Q: How can a binder grip a surface where exposed hydrophobic side chains lie among acidic ones? That is the problem posed by this site on an ABM domain-containing protein from Oceanospirillaceae.

The target sequence is: MTDSHLSNTSFLWVSAGLTVPEDKNPQTASEELAKLRLATIEEVGCFQFEVKPHNDNPRKFTLWEKWTDQEALTQHFQEPHTLHYLSLELTQVDYIEKLGDTL

The starting design, an 84-residue minibinder, is: QSLISRILRAAEEGRDYEELFRELISLDEETFRKMLQEEGYSPHNIEYLIQMYRKIKKKVEKGRGDIERLARLMLRLLIALKNQ

Predicted structure:
């Protein structure tokens, strides 16, 4: 069956919320998240990866991401830099929302 | 017929396009940009393809990356941005 809808969605957008647990240092998390961002924006399938601290809570971050597709996002979670960050257990994921392209 | 058109046709017909992809990423950036322009991609969409192209060249130069996966990523973007 010819799939006429192949790749008709241009991008996969992601919004994610992270919280630094009370037993972890939010400044350390901020520094490691900045390193994660610098490595992540070099991934071939990444068009945006922004990490924004919350004005009213130094333990919270919101991530704004743009990926070629789901395969690119899946690969991101297999990258050494991502696995390294996750191994530090500096943040808990509050939510991950996968969003379609802008209307 | 451009390399982009040959890659798209090979993929549509289920033929191997890895060698064509390697040839495509060996071009200089301005040659690739001109090819995209001649294929009718919008200036806005060309910039996304150029960003991906640069990253692919960097990974290949470092001897990293799964060429099949990189080729598939670029192919999907070429298709998506041509038909929007």
């Amino acid at each position: 069956m010819t799939d006429s809808h192949l790749s008709n969605t241009s991008f996969l957008w992601v919004s994610a919320g992270l919280t630094v647990p009370e037993d972890k240092n939010p400044q350390t998390a901020s520094e490691e998240l900045a390193k994660l961002r610098l490595a992540t924006i070099e991934e071939v399938g990444c068009f945006q990866f922004e990490v924004k601290p919350h004005n009213d809570n130094p333990r919270k971050f919101t991530l704004w991401e743009k990926w070629t597709d789901q395969e690119a996002l899946t690969q991101h979670f297999q990258e050494p830099h991502t696995l390294h960050y996750l191994s530090l257990e500096l943040t808990q994921v509050d939510y991950i929302e996968k969003l379609g392209d802008t209307l | 017929q451009s390399l982009i058109s040959r890659i798209l046709r090979a993929a549509e017909e289920g033929r191997d396009y890895e060698e064509l992809f390697r040839e495509l990423i060996s071009l200089d950036e301005e040659t690739f940009r001109k090819m995209l322009q001649e294929e009718g991609y919008s200036p806005h969409n060309i910039e996304y393809l150029i960003q991906m192209y640069r990253k692919i060249k960097k990974k290949v130069e470092k001897g990293r990356g799964d060429i099949e996966r990189l080729a598939r990523l670029m192919l999907r973007l070429l298709i998506a941005l041509k038909n929007q």

A: It has to cover the greasy groups while giving the polar ones partners. Here the binder's fourth and fifth helices face the target's F11, V44 and F47, with its E42, D69 and E71 around them. All the structures and binding effects that follow are model predictions, not experimental findings.

Q: Each step changes the best design so far. The binder's K55 hydrogen-bonds to the backbone of target I41, E43 and C46 and rests against E42 and V44. Would K55I be a predicted gain or loss for binding?

A: A large loss, with no reliable pose emerging. The lysine's ammonium group probably anchors the binder among backbone carbonyls where a target helix turns into a loop. Isoleucine's side chain cannot donate hydrogen bonds.

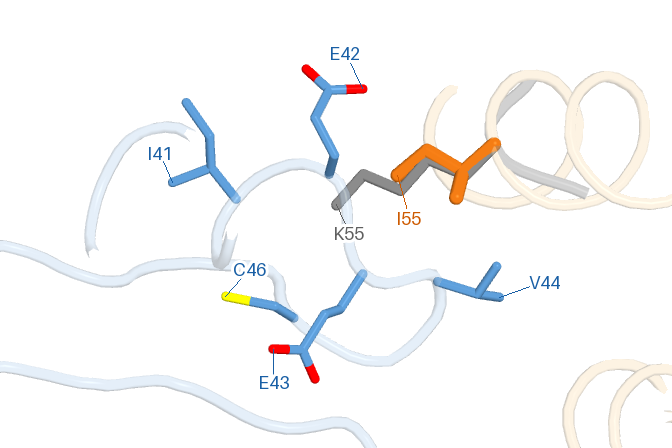
K55I, laid onto the earlier pose, near target I41, E43 and C46, with the old side chain gray, the new orange and target residues blue. Dashes in these pictures mark polar contacts in a single prediction; the text goes by what most predictions agree on, which may be fewer bonds.

Q: Binder K59 lies against target V44, and binder R69 against target Q75. Do K59I and R69D together favour or disfavour predicted binding?

A: They strongly disfavour it, and the pose is too uncertain to read. Trading positive charge for negative may be costly opposite an acidic surface, but neither change can be singled out.

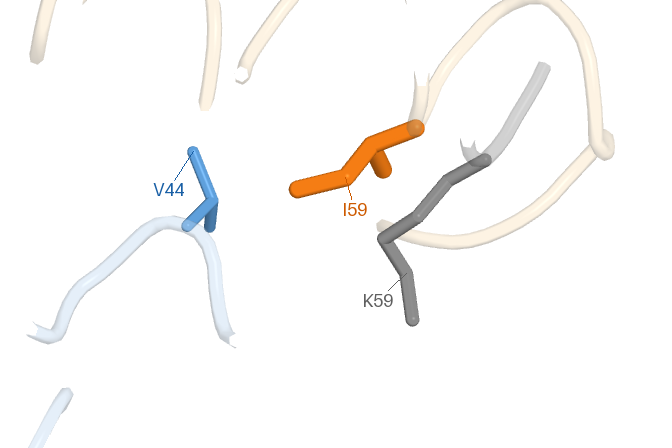
K59I beside target V44.

Q: The binder's L70 also meets target V44. Is L70D expected to be beneficial, detrimental or neutral?

A: Highly beneficial, so it is carried forward. The aspartate only grazes V44, and binder L73 gains contact with target A72. A shorter side chain may let the fifth helix settle better, though the contacts hardly explain so large a gain.

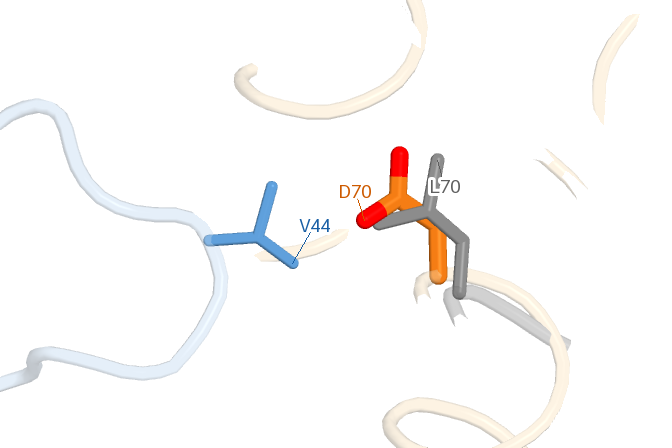
L70D beside target V44.

Q: Binder K58 forms a salt bridge with target E42, while binder I79 has no lasting target contact. What do K58R and I79R do to modelled binding?

A: They enhance it, and both stay. R58 keeps the bridge and R79 brushes target N8, although binder R72 loses its bridge to target E71 and binder L73 leaves target A72. Arginine's broad charged group may suit E42, or the added charge may help; the credit cannot be divided.

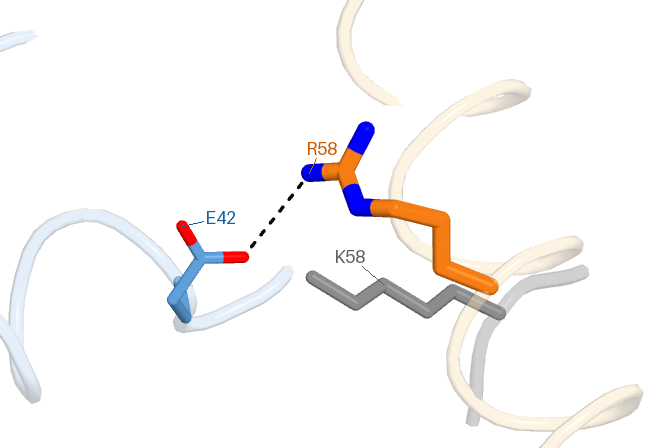
K58R beside target E42.

Q: Binder M52 covers target V44, F47 and T68, and binder L77 covers target F11, F47 and T68. With M52I and L77K, would the predicted complex be more or less stable?

A: Much less stable. I52 misses V44, and K77 turns to target D69 and the N8 backbone. The pose shifts, and binder Y48 leaves target F47 and K66. The new salt bridge to D69 apparently cannot repay the disturbed hydrophobic packing.

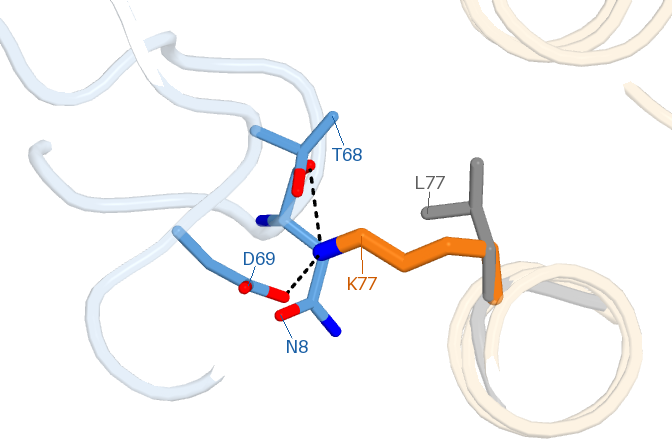
L77K near target N8, T68 and D69, with the old binder laid onto the new pose.

Q: The binder's D28 sits in a loop, with no regular target contact. D28S would impair predicted recognition of the target: true?

A: Not true; recognition stays about steady. Serine makes no lasting contact either, which probably explains it. The change is not adopted at this step.

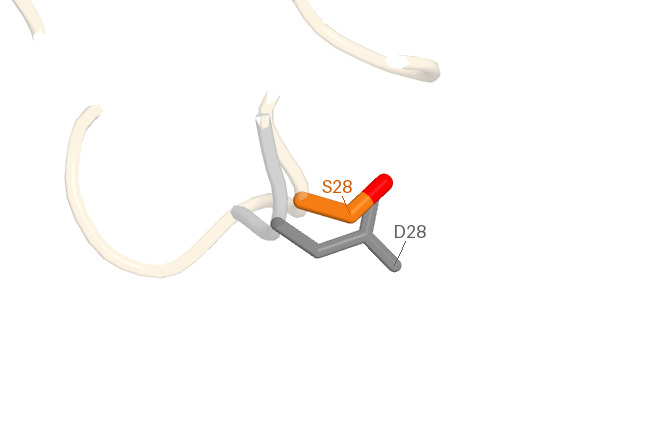
D28S, with no target residue close enough to draw.

Q: Binder M52 touches target V44, F47 and T68, binder D70 grazes V44, and binder A80 meets target N8. Would M52Q, D70E and A80R be a computed gain or loss?

A: A large loss. Q52 hydrogen-bonds to the backbone of target G45, R80 does so to target T9, S10 and T68, and E70 presses on V44. But Q52 and binder L73 lose T68, binder K59 loses V44, and binder R69 loses its hydrogen bond to target Q75. The new polar contacts may come at the expense of fit.

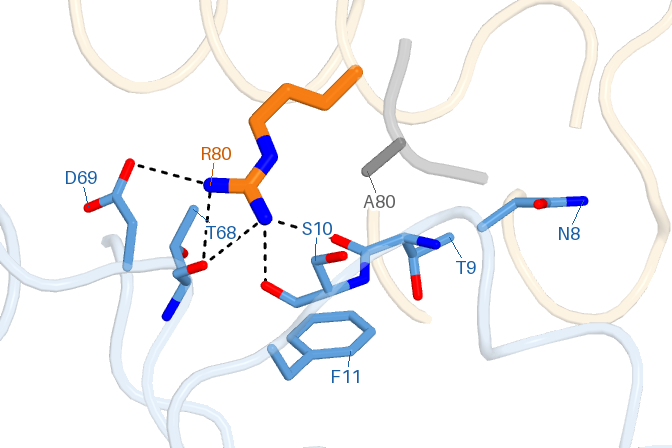
A80R near target T9, S10 and T68.

Q: Binder L73 rests on target V44 and T68, while binder D28 and L49 have no stable target contacts. Do D28S, L49A and L73A favour or disfavour modelled binding?

A: They favour it, and all three join the best design so far. A73 just skims V44, and binder R76 now lies against target D69, although binder M52 loses T68 and binder R69 its hydrogen bond to target Q75. Less bulk may let the helices sit better. Since D28S alone was neutral, the alanines are likelier causes, but they cannot be separated.

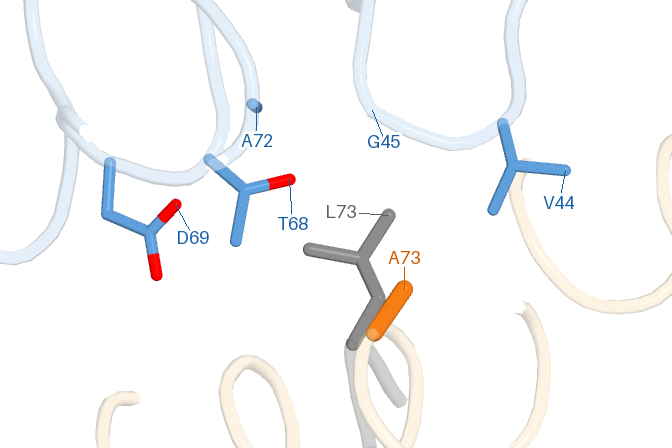
L73A near target V44, T68 and D69.

Q: Binder K59 touches target V44, binder R76 forms salt bridges with target D69 and E71, and binder Q84 hydrogen-bonds to target S10. Are K59T, R76N and Q84L predicted to be beneficial, detrimental or neutral?

A: Severely detrimental. T59 and L84 have no steady partners, and N76 only hydrogen-bonds to D69. Losing the salt bridges is a plausible cause, though uncovering V44 could matter too.

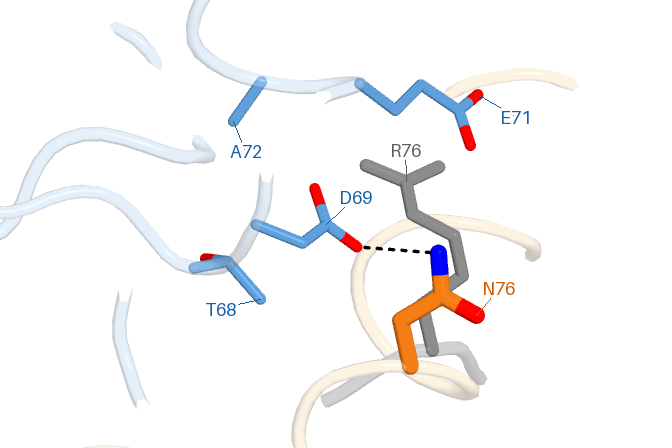
R76N near target D69 and E71.

Q: The binder's Y48 lies against target F11, F47 and K66 and hydrogen-bonds to K66. What does Y48L do to expected binding?

A: It impairs it badly. Leucine still touches both phenylalanines but loses K66 entirely. Hydrophobicity alone seems insufficient here: tyrosine offers a ring to the aromatics and a hydroxyl to the lysine.

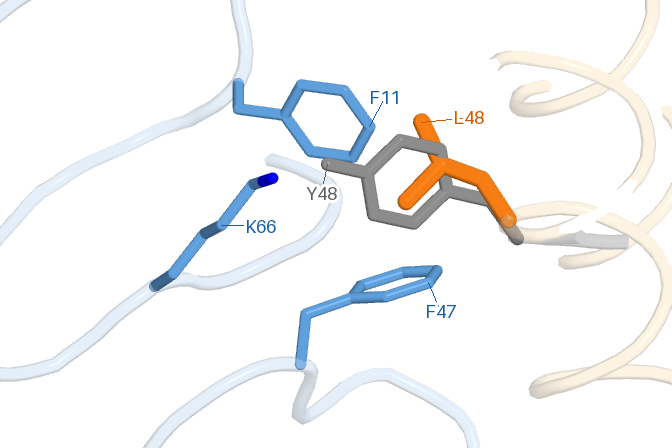
Y48L near target F11, F47 and K66.

Q: Take that tyrosine again, with binder D70, which grazes target V44, and binder S26, which has no regular partner. Would S26A, Y48D and D70E make the modelled complex more or less stable?

A: Less stable. D48 touches target F11 and F47 but, despite its charge, does not pair with K66. E70 rests on V44, binder L77 loses F47, and binder L81 loses F11. A carboxylate probably suits these rings poorly, though the contacts do not explain why this loss is smaller than with leucine.

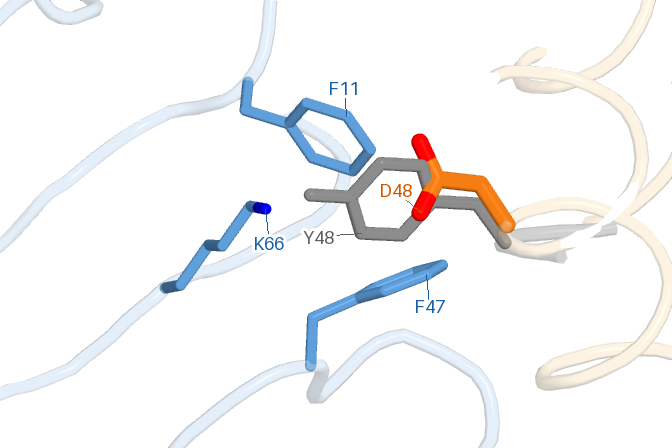
Y48D near target F11, F47 and K66.

Q: Binder R76 bridges target D69 and E71, and binder Q84 bonds to target S10. Is it true that R76F and Q84E would impair predicted recognition?

A: True, and severely. F76 leans on target T68 and D69, E84 brushes target S7, N8 and T9, and binder L77 loses T68. Phenylalanine cannot balance the acids' charge, which may be the main cost.

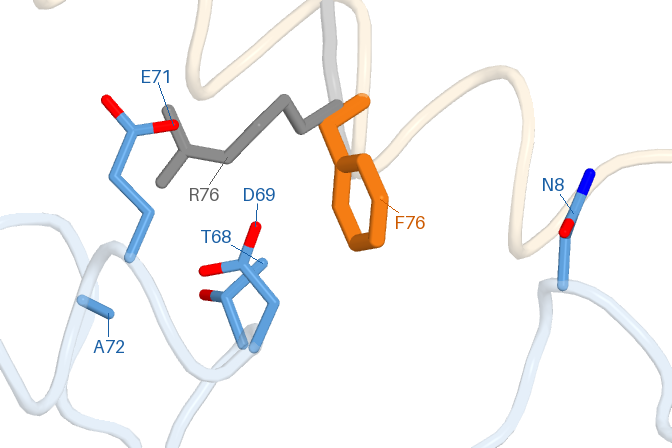
R76F near target T68, D69 and E71.

Q: Binder R69 touches target Q75 and pairs with E79, binder D70 skims target V44, and binder R76 pairs with target D69 and E71. Would R69K, D70E and R76K be a predicted gain or loss?

A: A large loss, although every charge is conserved. K76 keeps the salt bridges and K69 hydrogen-bonds to Q75 without E79, while binder M52 loses target F47 and binder L77 loses target T68. Arginine's shape may matter as well as its charge, but D70E could also be responsible.

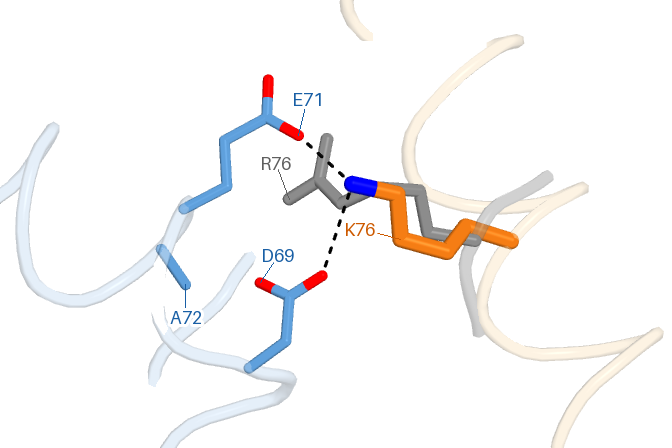
R76K near target D69 and E71.

Q: Besides those bridges from binder R76, binder L77 covers target F11, F47 and T68. Do R76H and L77V favour or disfavour computed binding?

A: They strongly disfavour it. H76 touches target T9 and D69 and bonds to the backbone of S10 and T68, but forms no salt bridge. V77 reaches only F47, and binder Y48 and M52 lose F11 and F47 respectively. Both charge pairing and hydrophobic cover seem to suffer.

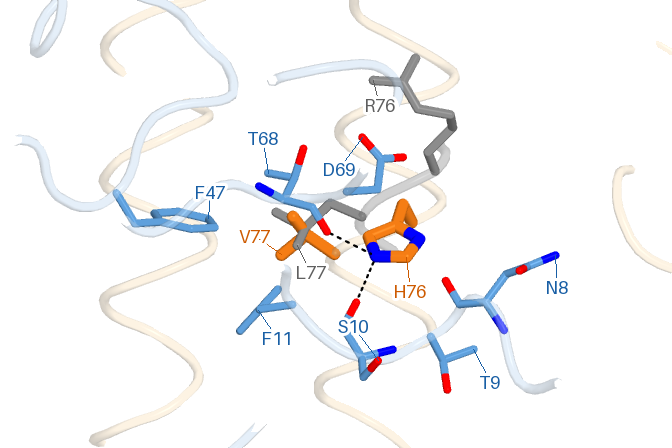
R76H and L77V near target F11, F47, T68 and D69.

Q: Binder R69 meets target Q75 and E79, binder Q84 bonds to target S10, and binder N83 has no steady partner. Are R69N, N83T and Q84R expected to be beneficial, detrimental or neutral?

A: Roughly neutral, and they are not kept. N69 and T83 make no lasting contact, and R84 only brushes target N8, T9 and S10. The lost interactions are probably peripheral and worth little.

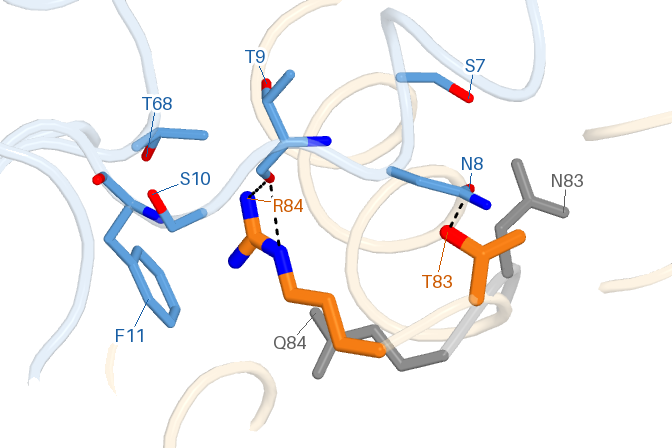
Q84R and N83T near target N8, T9 and S10.

Q: Binder K55 holds the target backbone at I41, E43 and C46, binder R76 pairs with target D69 and E71, and binder L77 covers target F11, F47 and T68. What do K55R, R76E and L77V do to predicted binding?

A: They impair it greatly, leaving no trustworthy pose. Glutamate would face like charges, valine has less reach, and arginine may not fit the lysine's niche. Any of these could contribute.

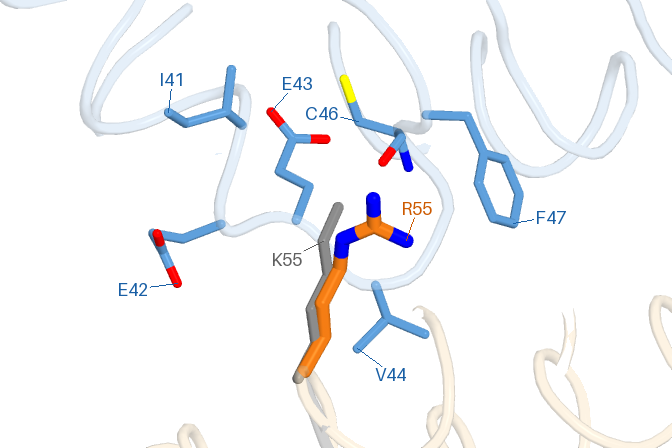
K55R, laid onto the earlier pose, near target I41, E43 and C46.

Q: Binder Q84 touches and hydrogen-bonds to target S10. With Q84S alone, would the modelled complex be more or less stable?

A: About equally stable, so glutamine stays. Serine touches target N8 instead, and binder L81 loses target F11. This terminal residue is probably too mobile for its hydrogen bond to count for much.

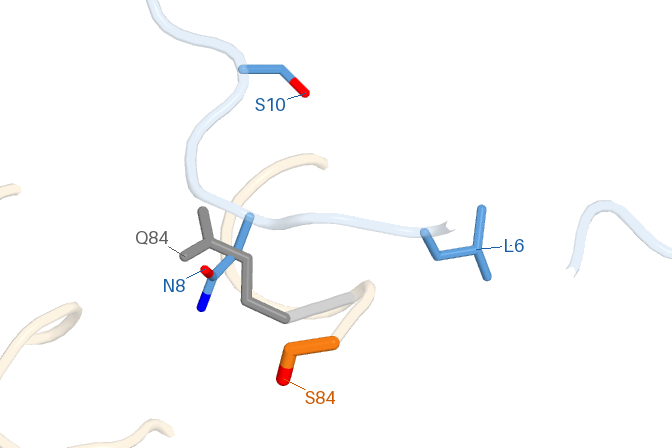
Q84S near target N8 and S10.

Q: Binder R69 lies against target Q75 and forms a salt bridge with E79. R69Y would impair expected recognition: true?

A: Not true; recognition holds about steady, and arginine remains. Tyrosine keeps Q75 but not E79, and binder M52 loses target F47. As with asparagine, the bridge appears dispensable, perhaps because it is exposed to water.

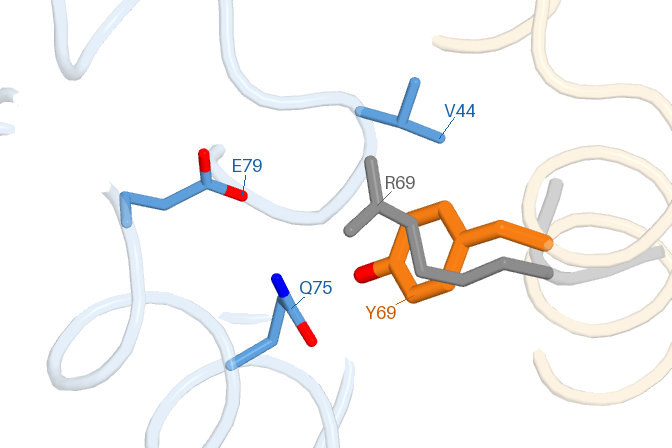
R69Y near target Q75 and E79.

Q: Which design comes out best overall?

A: The one carrying D28S, L49A, K58R, L70D, L73A and I79R. It is predicted to bind far better than the starting design, and its interface is modelled with confidence.

Its sequence is: QSLISRILRAAEEGRDYEELFRELISLSEETFRKMLQEEGYSPHNIEYAIQMYRKIKRKVEKGRGDIERDARAMLRLLRALKNQ

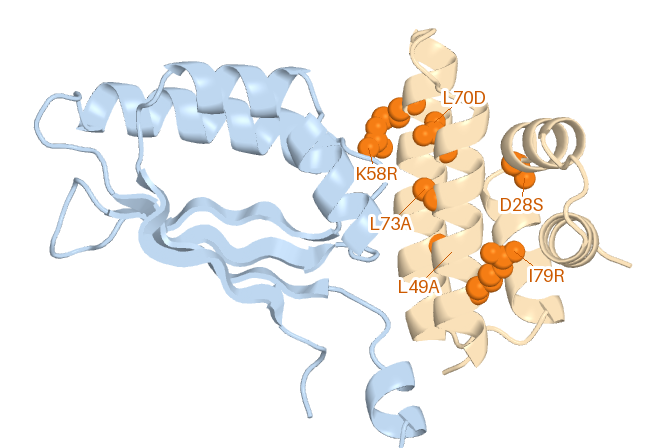
The whole final complex, with the target pale blue, the binder pale orange and side chains that differ from the start as orange spheres.

Q: What does this target want from a binder?

A: The predictions most clearly favour lysine at binder position 55, bonding to the target's backbone, and tyrosine at 48, spanning target F11, F47 and K66. They also favour hydrophobic binder M52 and L77 over target V44, F47 and F11, binder K59 against V44, and arginines at 76 and 58 facing target D69, E71 and E42, though that evidence comes from combined changes.

Near target V44, they favour a short aspartate at binder position 70 and possibly alanine at 73, while positions 69 and 84 accept varied side chains. They argue against removing the positive charge at 55 or 76, shrinking 48 or 77, lengthening 70, and trading hydrophobic cover for new polar contacts.